The target was a heavy-metal-associated domain-containing protein from Eubacteriales, possibly just one domain of it. The site was a patch of loops and neighbouring strands, where acidic side chains lay among small residues and accessible backbone.

Target sequence: MRVFMSKQYLLEGLCCEKCAAKIEKGINQLGGVQKAAVDPETTILSIDFKPDATADSLFEEIKKIVETNDPDVVIKNGVA

Starting design, a helical minibinder of 70 residues: TVDEAEKIVKELEKNADGDEEQARSHVKMLMRIIAKAKDEGKVSGDEMKKLKILLAKGQKILAKILAKKS

Backbone model:
């Protein structure tokens, strides 16, 4: 299966391993996401998107998942 | 508790070019201090805010170490 685009985000304020796991799981269940991983020690969220999806089209859904699982976390784009 | 977290961050700052595994272990320690504080409720809101700031510093240091490897 081919990955079309990868993006890295920062989950600023992430302090809980359980919250990180919930965010990772929720994002992995999104349509258009091939694979997502959250590293709570670095706050890096790495997402591999499917060919028919874009980061911009899914960003609001990703943001909602993050905020639902930890309202104190602010998602930042790790790439300029 | 806050004193412990400050010591951990100072060690992280001294070892900014250090081993990734050691830096990650220190960040895990910071996260566990916060988890224990939340669970026990023995720290004030101001202390919890300080702990989260210290954790953010440690997370940033570890992320920089990983960025140098990529």
């Amino acid at each position: 299966m081919r990955v079309f685009m990868s993006k890295q985000y920062l989950l600023e304020g992430l302090c809980c391993e359980k919250c990180a796991a919930k965010i990772e799981k929720g994002i992995n269940q999104l349509g258009g996401v091939q694979k997502a991983a959250v590293d709570p020690e670095t706050t890096i969220l790495s997402i591999d998107f499917k060919p028919d999806a874009t980061a911009d089209s899914l960003f609001e859904e990703i943001k909602k998942i993050v905020e639902t699982n930890d309202p104190d976390v602010v998602i930042k784009n790790g790439v300029a | 508790t806050v004193d412990e977290a400050e010591k951990i961050v100072k060690e992280l700052e001294k070892n900014a070019d250090g081993d990734e595994e050691q830096a990650r272990s220190h960040v895990k320690m910071l996260m566990r201090i916060i988890a224990k504080a939340k669970d026990e409720g023995k720290v004030s809101g101001d202390e919890m805010k300080k702990l989260k700031i210290l954790l953010a510093k440690g997370q940033k240091i570890l992320a920089k170490i990983l960025a140098k490897k990529s």

Nothing was measured in a lab: every structure and every outcome here was computed.

The binder started with its second and third helices against the target. From helix 2, Arg24 formed salt bridges with target Asp39 and Glu41, Val27 and Lys28 leaned on Glu41, Met31 lay against Cys16, Pro40 and Glu41, and Ile34 met Cys15. From helix 3, Lys52 paired with target Asp72, Leu55 touched Cys15, and Leu62 and Leu66 covered Thr42. Between them, Gln59 hydrogen-bonded to the backbone of target Leu14 and Pro40. Each variant was built on the best design so far, the incumbent, and its edits were kept only if it did better.

With K50R, predicted binding came out about equal to that of the starting design. Neither lysine nor arginine at this helix 3 position made a lasting contact with the target, and the charge was conserved.

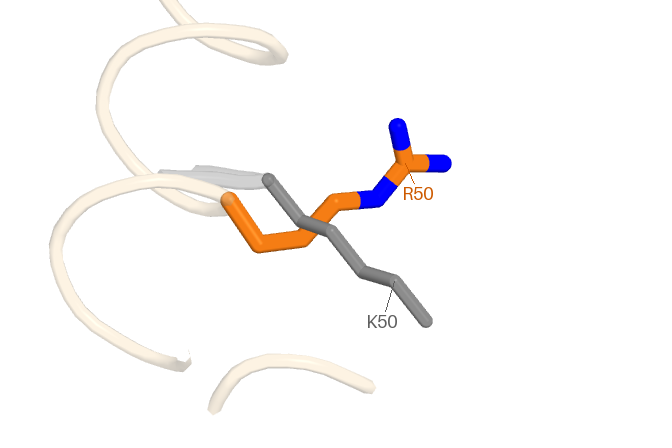
K50R, with no target residue near enough to draw; close-ups show the old side chain in gray, the new one in orange and target residues in blue. Each close-up shows one of several predicted models, with close polar atoms joined by dashes; the text follows the consensus of the predictions, so the two can differ.

The modelled interface for L55I+Q59Y was far worse than the incumbent's. The binder could no longer be placed reliably, so there were no new contacts to read. A bulky tyrosine probably could not reproduce the backbone hydrogen bonds of Gln59, although a β-branched isoleucine may also have fitted poorly against target Cys15.

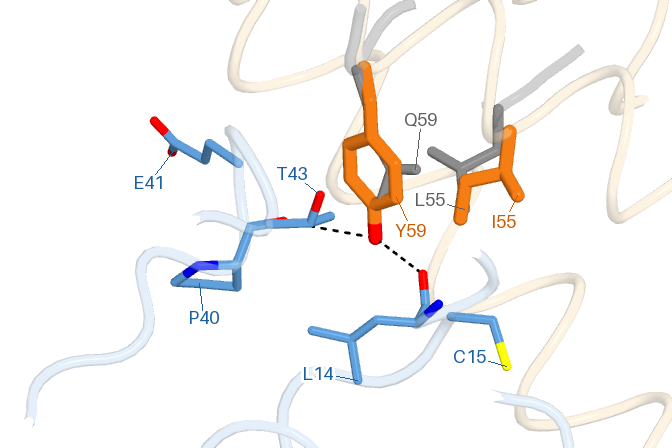
L55I and Q59Y, with target Leu14, Cys15, Pro40, Glu41 and Thr43.

Introducing H26N+K52F gave looser predicted binding. Binder position 26, on helix 2, had no steady partner before or after. Phe52 gave up the lysine's salt bridge to target Asp72 and rested on Cys15 instead, plausibly a poor trade, though the two edits were not separated here.

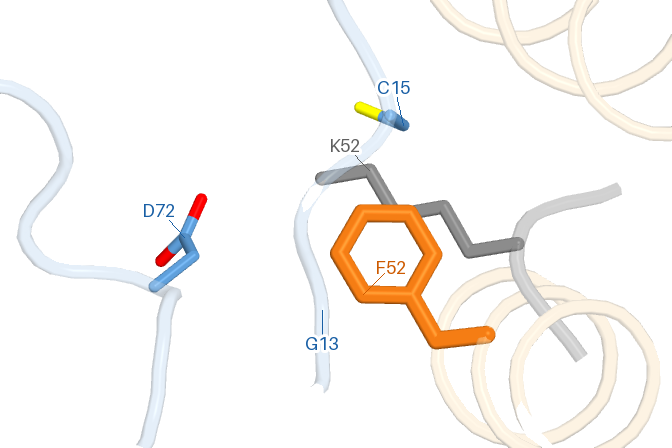
K52F, with target Gly13, Cys15 and Asp72.

With Q59K+L62V+L66A, computed binding came out weaker, and no dependable pose emerged. Lysine can donate hydrogen bonds but lacks glutamine's accepting oxygen, and the other edits shortened both leucines over target Thr42. Any of these changes could have loosened helix 3.

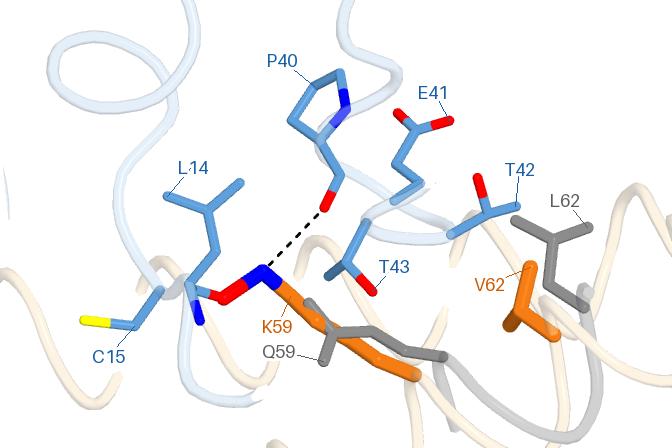
Q59K and L62V, with target Leu14, Pro40, Glu41, Thr42 and Thr43.

The predicted interface for K52F+K64A was worse than the incumbent's. The bridge to target Asp72 went again, and this time the ring only grazed Gly13 and Cys15, while binder Met31 lost touch with target Glu41. Position 64 on helix 3 held no contact either way, making the phenylalanine the likelier cause.

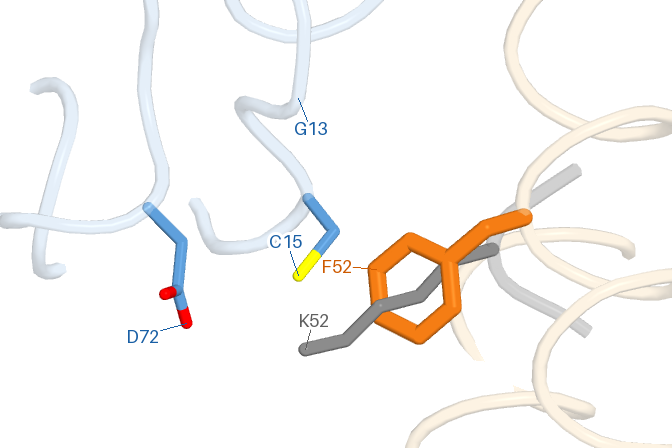
K52F beside target Gly13, Cys15 and Asp72.

Introducing D39K+K60R left predicted binding roughly steady. Binder residue 39 stayed out of the interface, but Arg60 on helix 3 made a new salt bridge with target Glu12. The pose shifted, bringing helix 3 onto target Glu12 and Gly13, while binder Arg24 lost its bridge to target Asp39 and binder Val27 left Glu41. The gains and losses seem to have cancelled, and neither edit was kept.

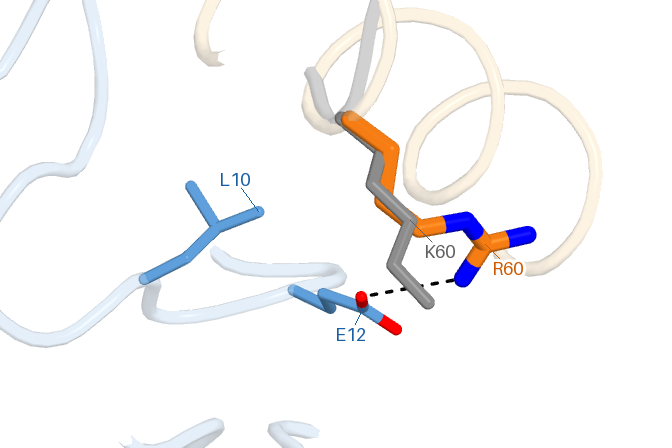
K60R with target Leu10 and Glu12, the old binder laid onto the new pose.

With V27H+K38I, predicted binding came out far weaker, without a credible pose. On helix 2, Val27 had sat against target Glu41, and Lys38 had just brushed Cys15. Histidine may have crowded the target loop, and isoleucine removed a positive charge near an acidic surface.

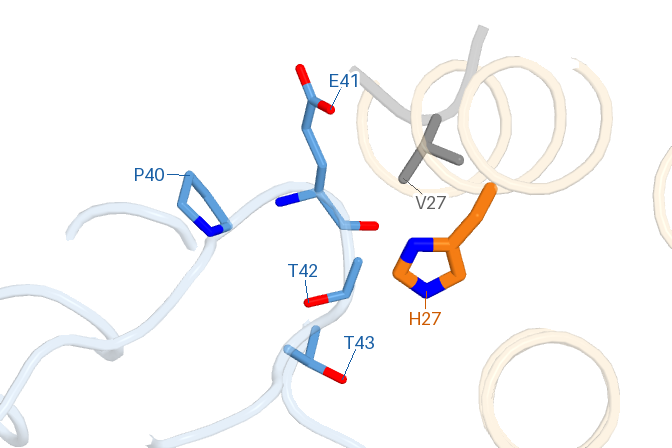
V27H, with target Pro40, Glu41, Thr42 and Thr43.

The computed interface for L55M+L62Y was far worse than the incumbent's, and the binder's placement became uncertain. Its Leu55 had rested on target Cys15, and its Leu62 on Glu41 and Thr42. I suspect tyrosine was too large for that turn, but the methionine cannot be excluded.

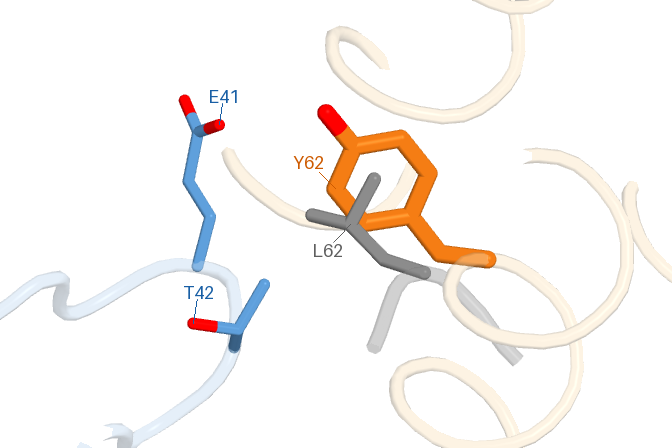
L62Y, with target Glu41 and Thr42.

Introducing K28H+L66M gave about the same predicted binding. Binder His28 exchanged the lysine's contact with target Glu41 for a hydrogen bond to Glu17, while Met66 only skimmed target Asp39 and Thr42. Either both positions were tolerant or a gain offset a loss.

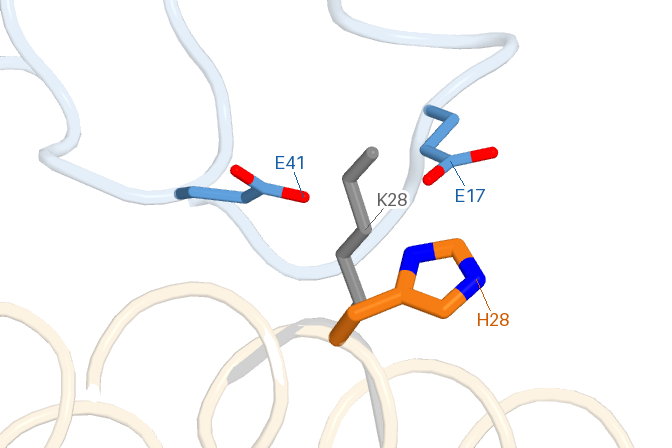
K28H, with target Glu17 and Glu41.

With R24Y+V27R, modelled binding came out far weaker, and no pose could be trusted. The edits removed the arginine that bridged target Asp39 and Glu41 and put another one a helical turn along, in place of a compact valine. Merely keeping a positive charge nearby was apparently not enough.

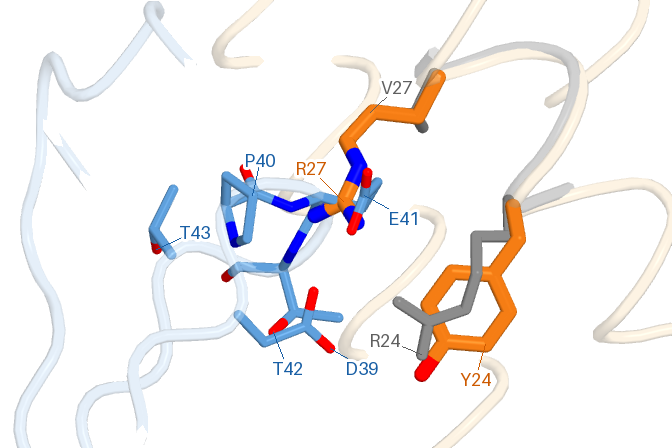
R24Y and V27R with target Asp39 through Thr43, the variant laid onto the earlier design's pose.

The predicted interface for T1P+K7R+K60R was better, and this variant became the incumbent. Arg60 again paired with target Glu12, and the pose shifted. Binder Leu55 and Gln59 gained contacts with target Gly13, while Arg24 lost its bridge to target Asp39 and, like Val27, its packing against Glu41. Pro1 at the binder's terminus and Arg7 on helix 1 made no steady target contact. Since K60R had made the same bridge alongside D39K without a net benefit, that bridge alone did not explain the gain.

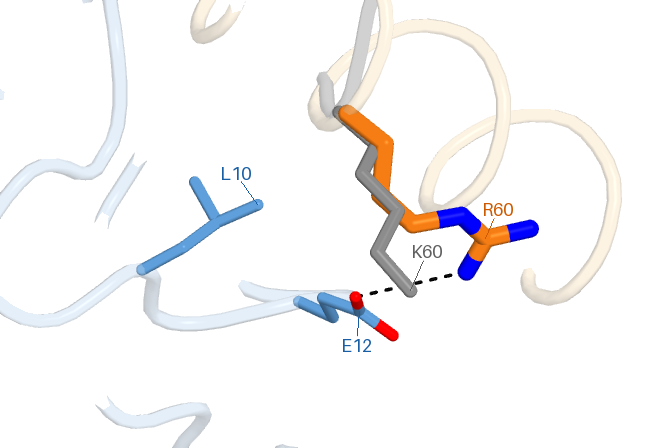
K60R with target Leu10 and Glu12, the old binder superposed on the new pose.

Introducing K28R+Q59I+A63G gave far looser predicted binding and no reliable pose. In the new incumbent, Gln59 hydrogen-bonded to target Thr43 and the backbone of Gly13 and Leu14, which an isoleucine side chain cannot do. Glycine removed the methyl group that binder Ala63 set against target Leu10, and may have softened the helix. Binder Lys28 had been only marginally involved.

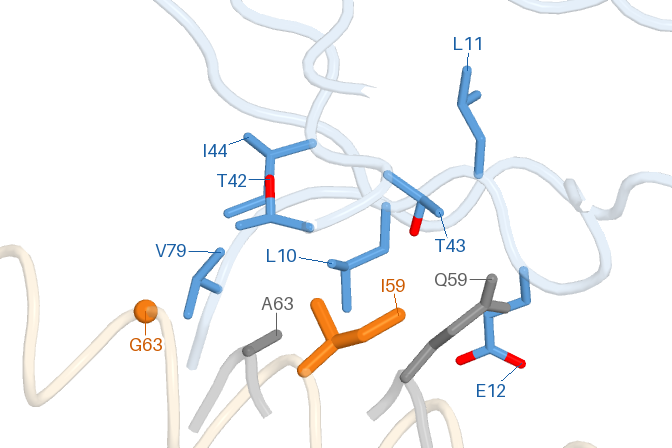
Q59I and A63G, with target residues including Leu10, Glu12, Thr43 and Val79.

With L55Y+R60A+A63G, computed binding came out far weaker, with the binder's position unresolved. Three helix 3 contacts were altered together: Leu55 on target Gly13 and Cys15, Arg60 on Glu12, and Ala63 on Leu10. Crowding, lost charge and a more flexible helix were all plausible causes.

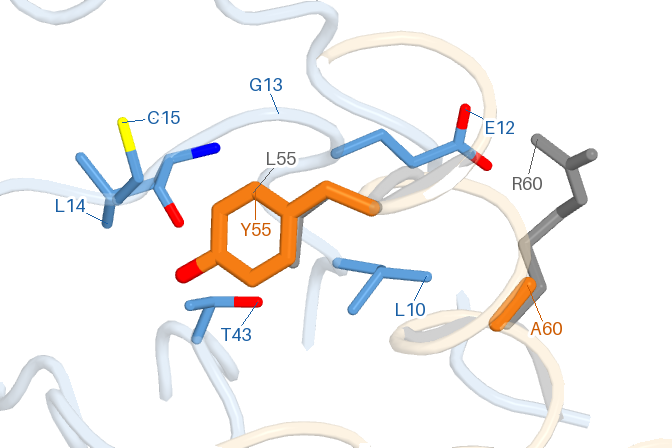
L55Y and R60A with target Leu10, Glu12, Gly13 and Cys15, the variant laid onto the earlier design's pose.

The modelled interface for I34V was better than the incumbent's, and the edit was carried forward. Valine still touched target Cys15 from helix 2, with one carbon fewer. Binder Lys38 now reached target Cys15 and formed a salt bridge with Asp72, and Met31 met target Thr43, although Leu55 let go of Cys15. The smaller side chain probably allowed helix 2 to seat more favorably.

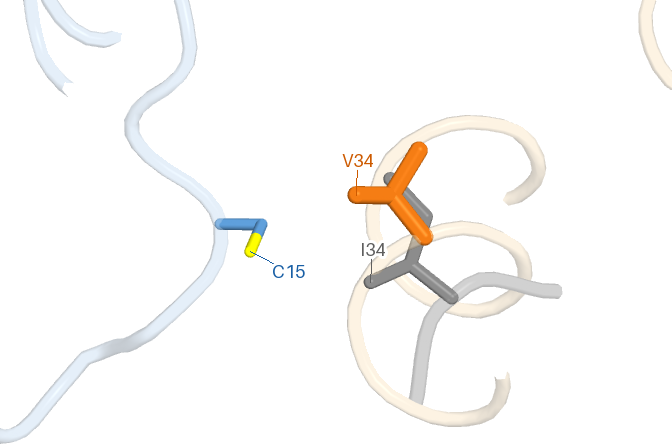
I34V, with target Cys15.

Introducing K52F alone gave looser predicted binding. The ring lay against target Gly13 and Asp72 but could not replace the salt bridge. The pose moved as well: helix 2 regained contacts with target Asp39 and Glu41, while binder Met31, Leu55 and Ala56 came away from target Thr43, Gly13 and Glu12, respectively.

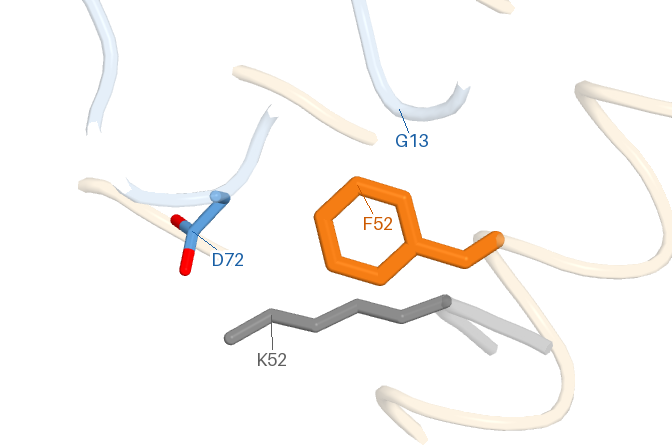
K52F, with target Gly13 and Asp72.

With V43E+K52F, predicted binding came out stronger, and both edits entered the incumbent. Phe52 again lay on target Gly13 and Asp72, but now the pose held, and the only loss elsewhere was binder Lys38's contact with target Cys15. The sole difference from the previous variant was Glu43, in a binder loop with no steady target contact, so the contacts did not explain the reversal. It may have acted through the binder's own conformation or charge, and it was never tried without Phe52.

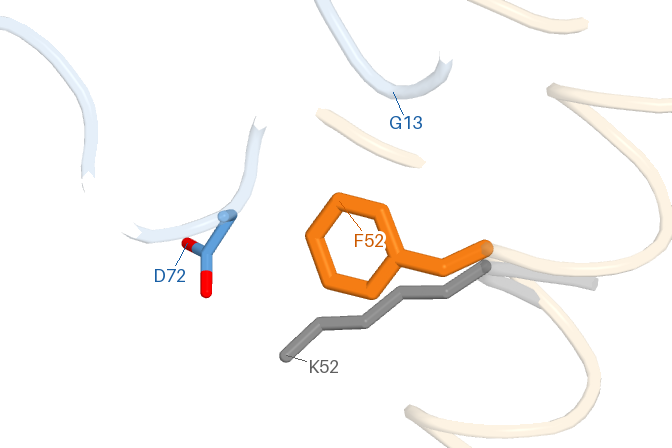
K52F in the V43E+K52F variant, with target Gly13 and Asp72.

The computed interface for R24Y was worse than the incumbent's. Tyrosine settled against target Glu41 and Thr42, but the arginine's salt bridge to Glu41 was gone. This suggested that matching the charge mattered more at this end of helix 2 than covering the surface.

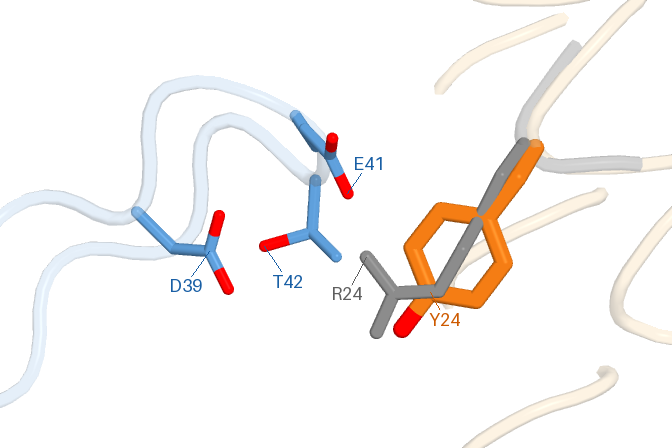
R24Y, with target Asp39, Glu41 and Thr42.

Introducing L62N gave far looser predicted binding. Leucine had packed against target Thr42, whereas the polar asparagine hardly reached Glu41 or Thr42. Threonine offers a methyl group for nonpolar contact, and losing that patch was probably costly. Asparagine is also a poorer helix former.

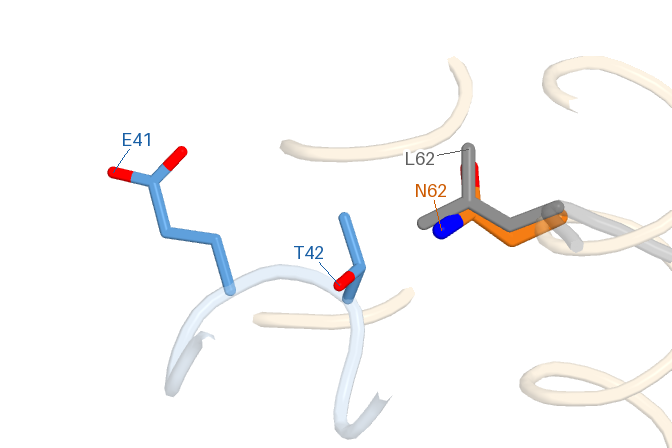
L62N, with target Glu41 and Thr42.

With Q59I alone, predicted binding came out far weaker, and the binder had no well-defined placement. This isolated an edit previously seen only in company. The likely reason was the loss of the amide's hydrogen bonds to target Gly13, Leu14 and Thr43, which would leave polar groups facing a hydrocarbon.

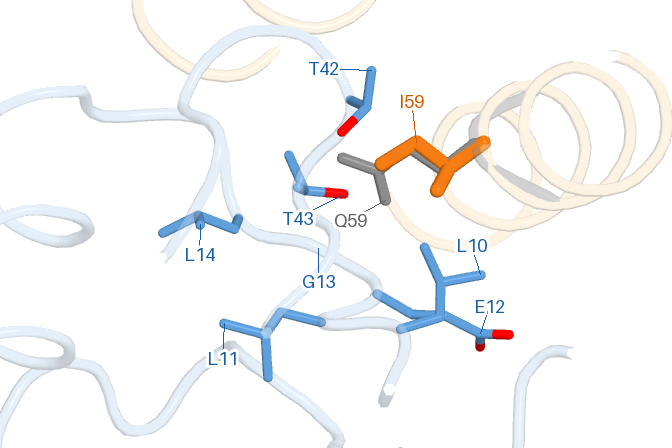
Q59I with target residues including Gly13, Leu14 and Thr43, the variant laid onto the earlier design's pose.

The best design overall was therefore the V43E+K52F variant, which carried T1P+K7R+I34V+V43E+K52F+K60R relative to the start. It was predicted to bind far better than the starting design, with a confidently modelled interface.

Final sequence: PVDEAERIVKELEKNADGDEEQARSHVKMLMRIVAKAKDEGKESGDEMKKLFILLAKGQRILAKILAKKS

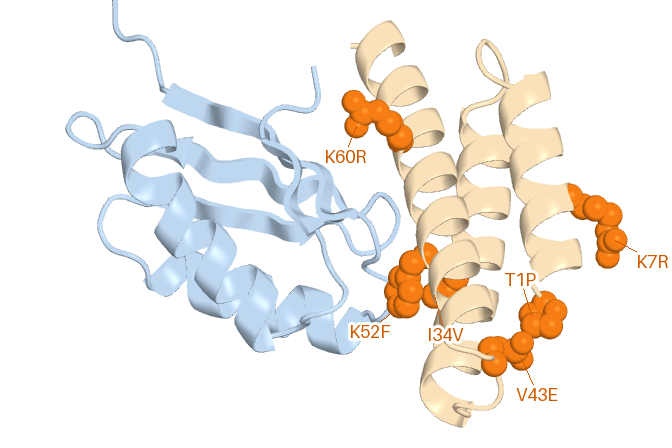
The whole final complex, with the target in pale blue, the binder in pale orange and side chains that differ from the start as orange spheres.

What the predictions favored against this target was a polar anchor on helix 3, surrounded by modestly sized nonpolar side chains. The anchor was Gln59, bonded to target Thr43 and the backbone of Gly13 and Leu14, and every variant that replaced it did worse. Leu62 on target Thr42 was the best-supported nonpolar contact. Leu55, Ala56, Ala63 and Leu66 completed that face of the binder, though their individual contributions were not isolated. On helix 2, Met31 and Ala35 covered target Cys15, and valine was preferred to isoleucine at position 34.

Around this core, the predictions favored positive charges facing the target's acids: Arg24 to Glu41, Lys38 to Asp70 and Asp72, and Arg60 to Glu12, with only Arg24 tested by a single edit. Phenylalanine at binder position 52 was favored only together with Glu43. The changes to avoid were losing the amide at 59, putting a small polar residue at 62 and trading the charge at 24 for a ring. On the weaker evidence of combined edits, the predictions also argued against bulkier residues at 27, tyrosine at 55 or 62, and glycine at 63.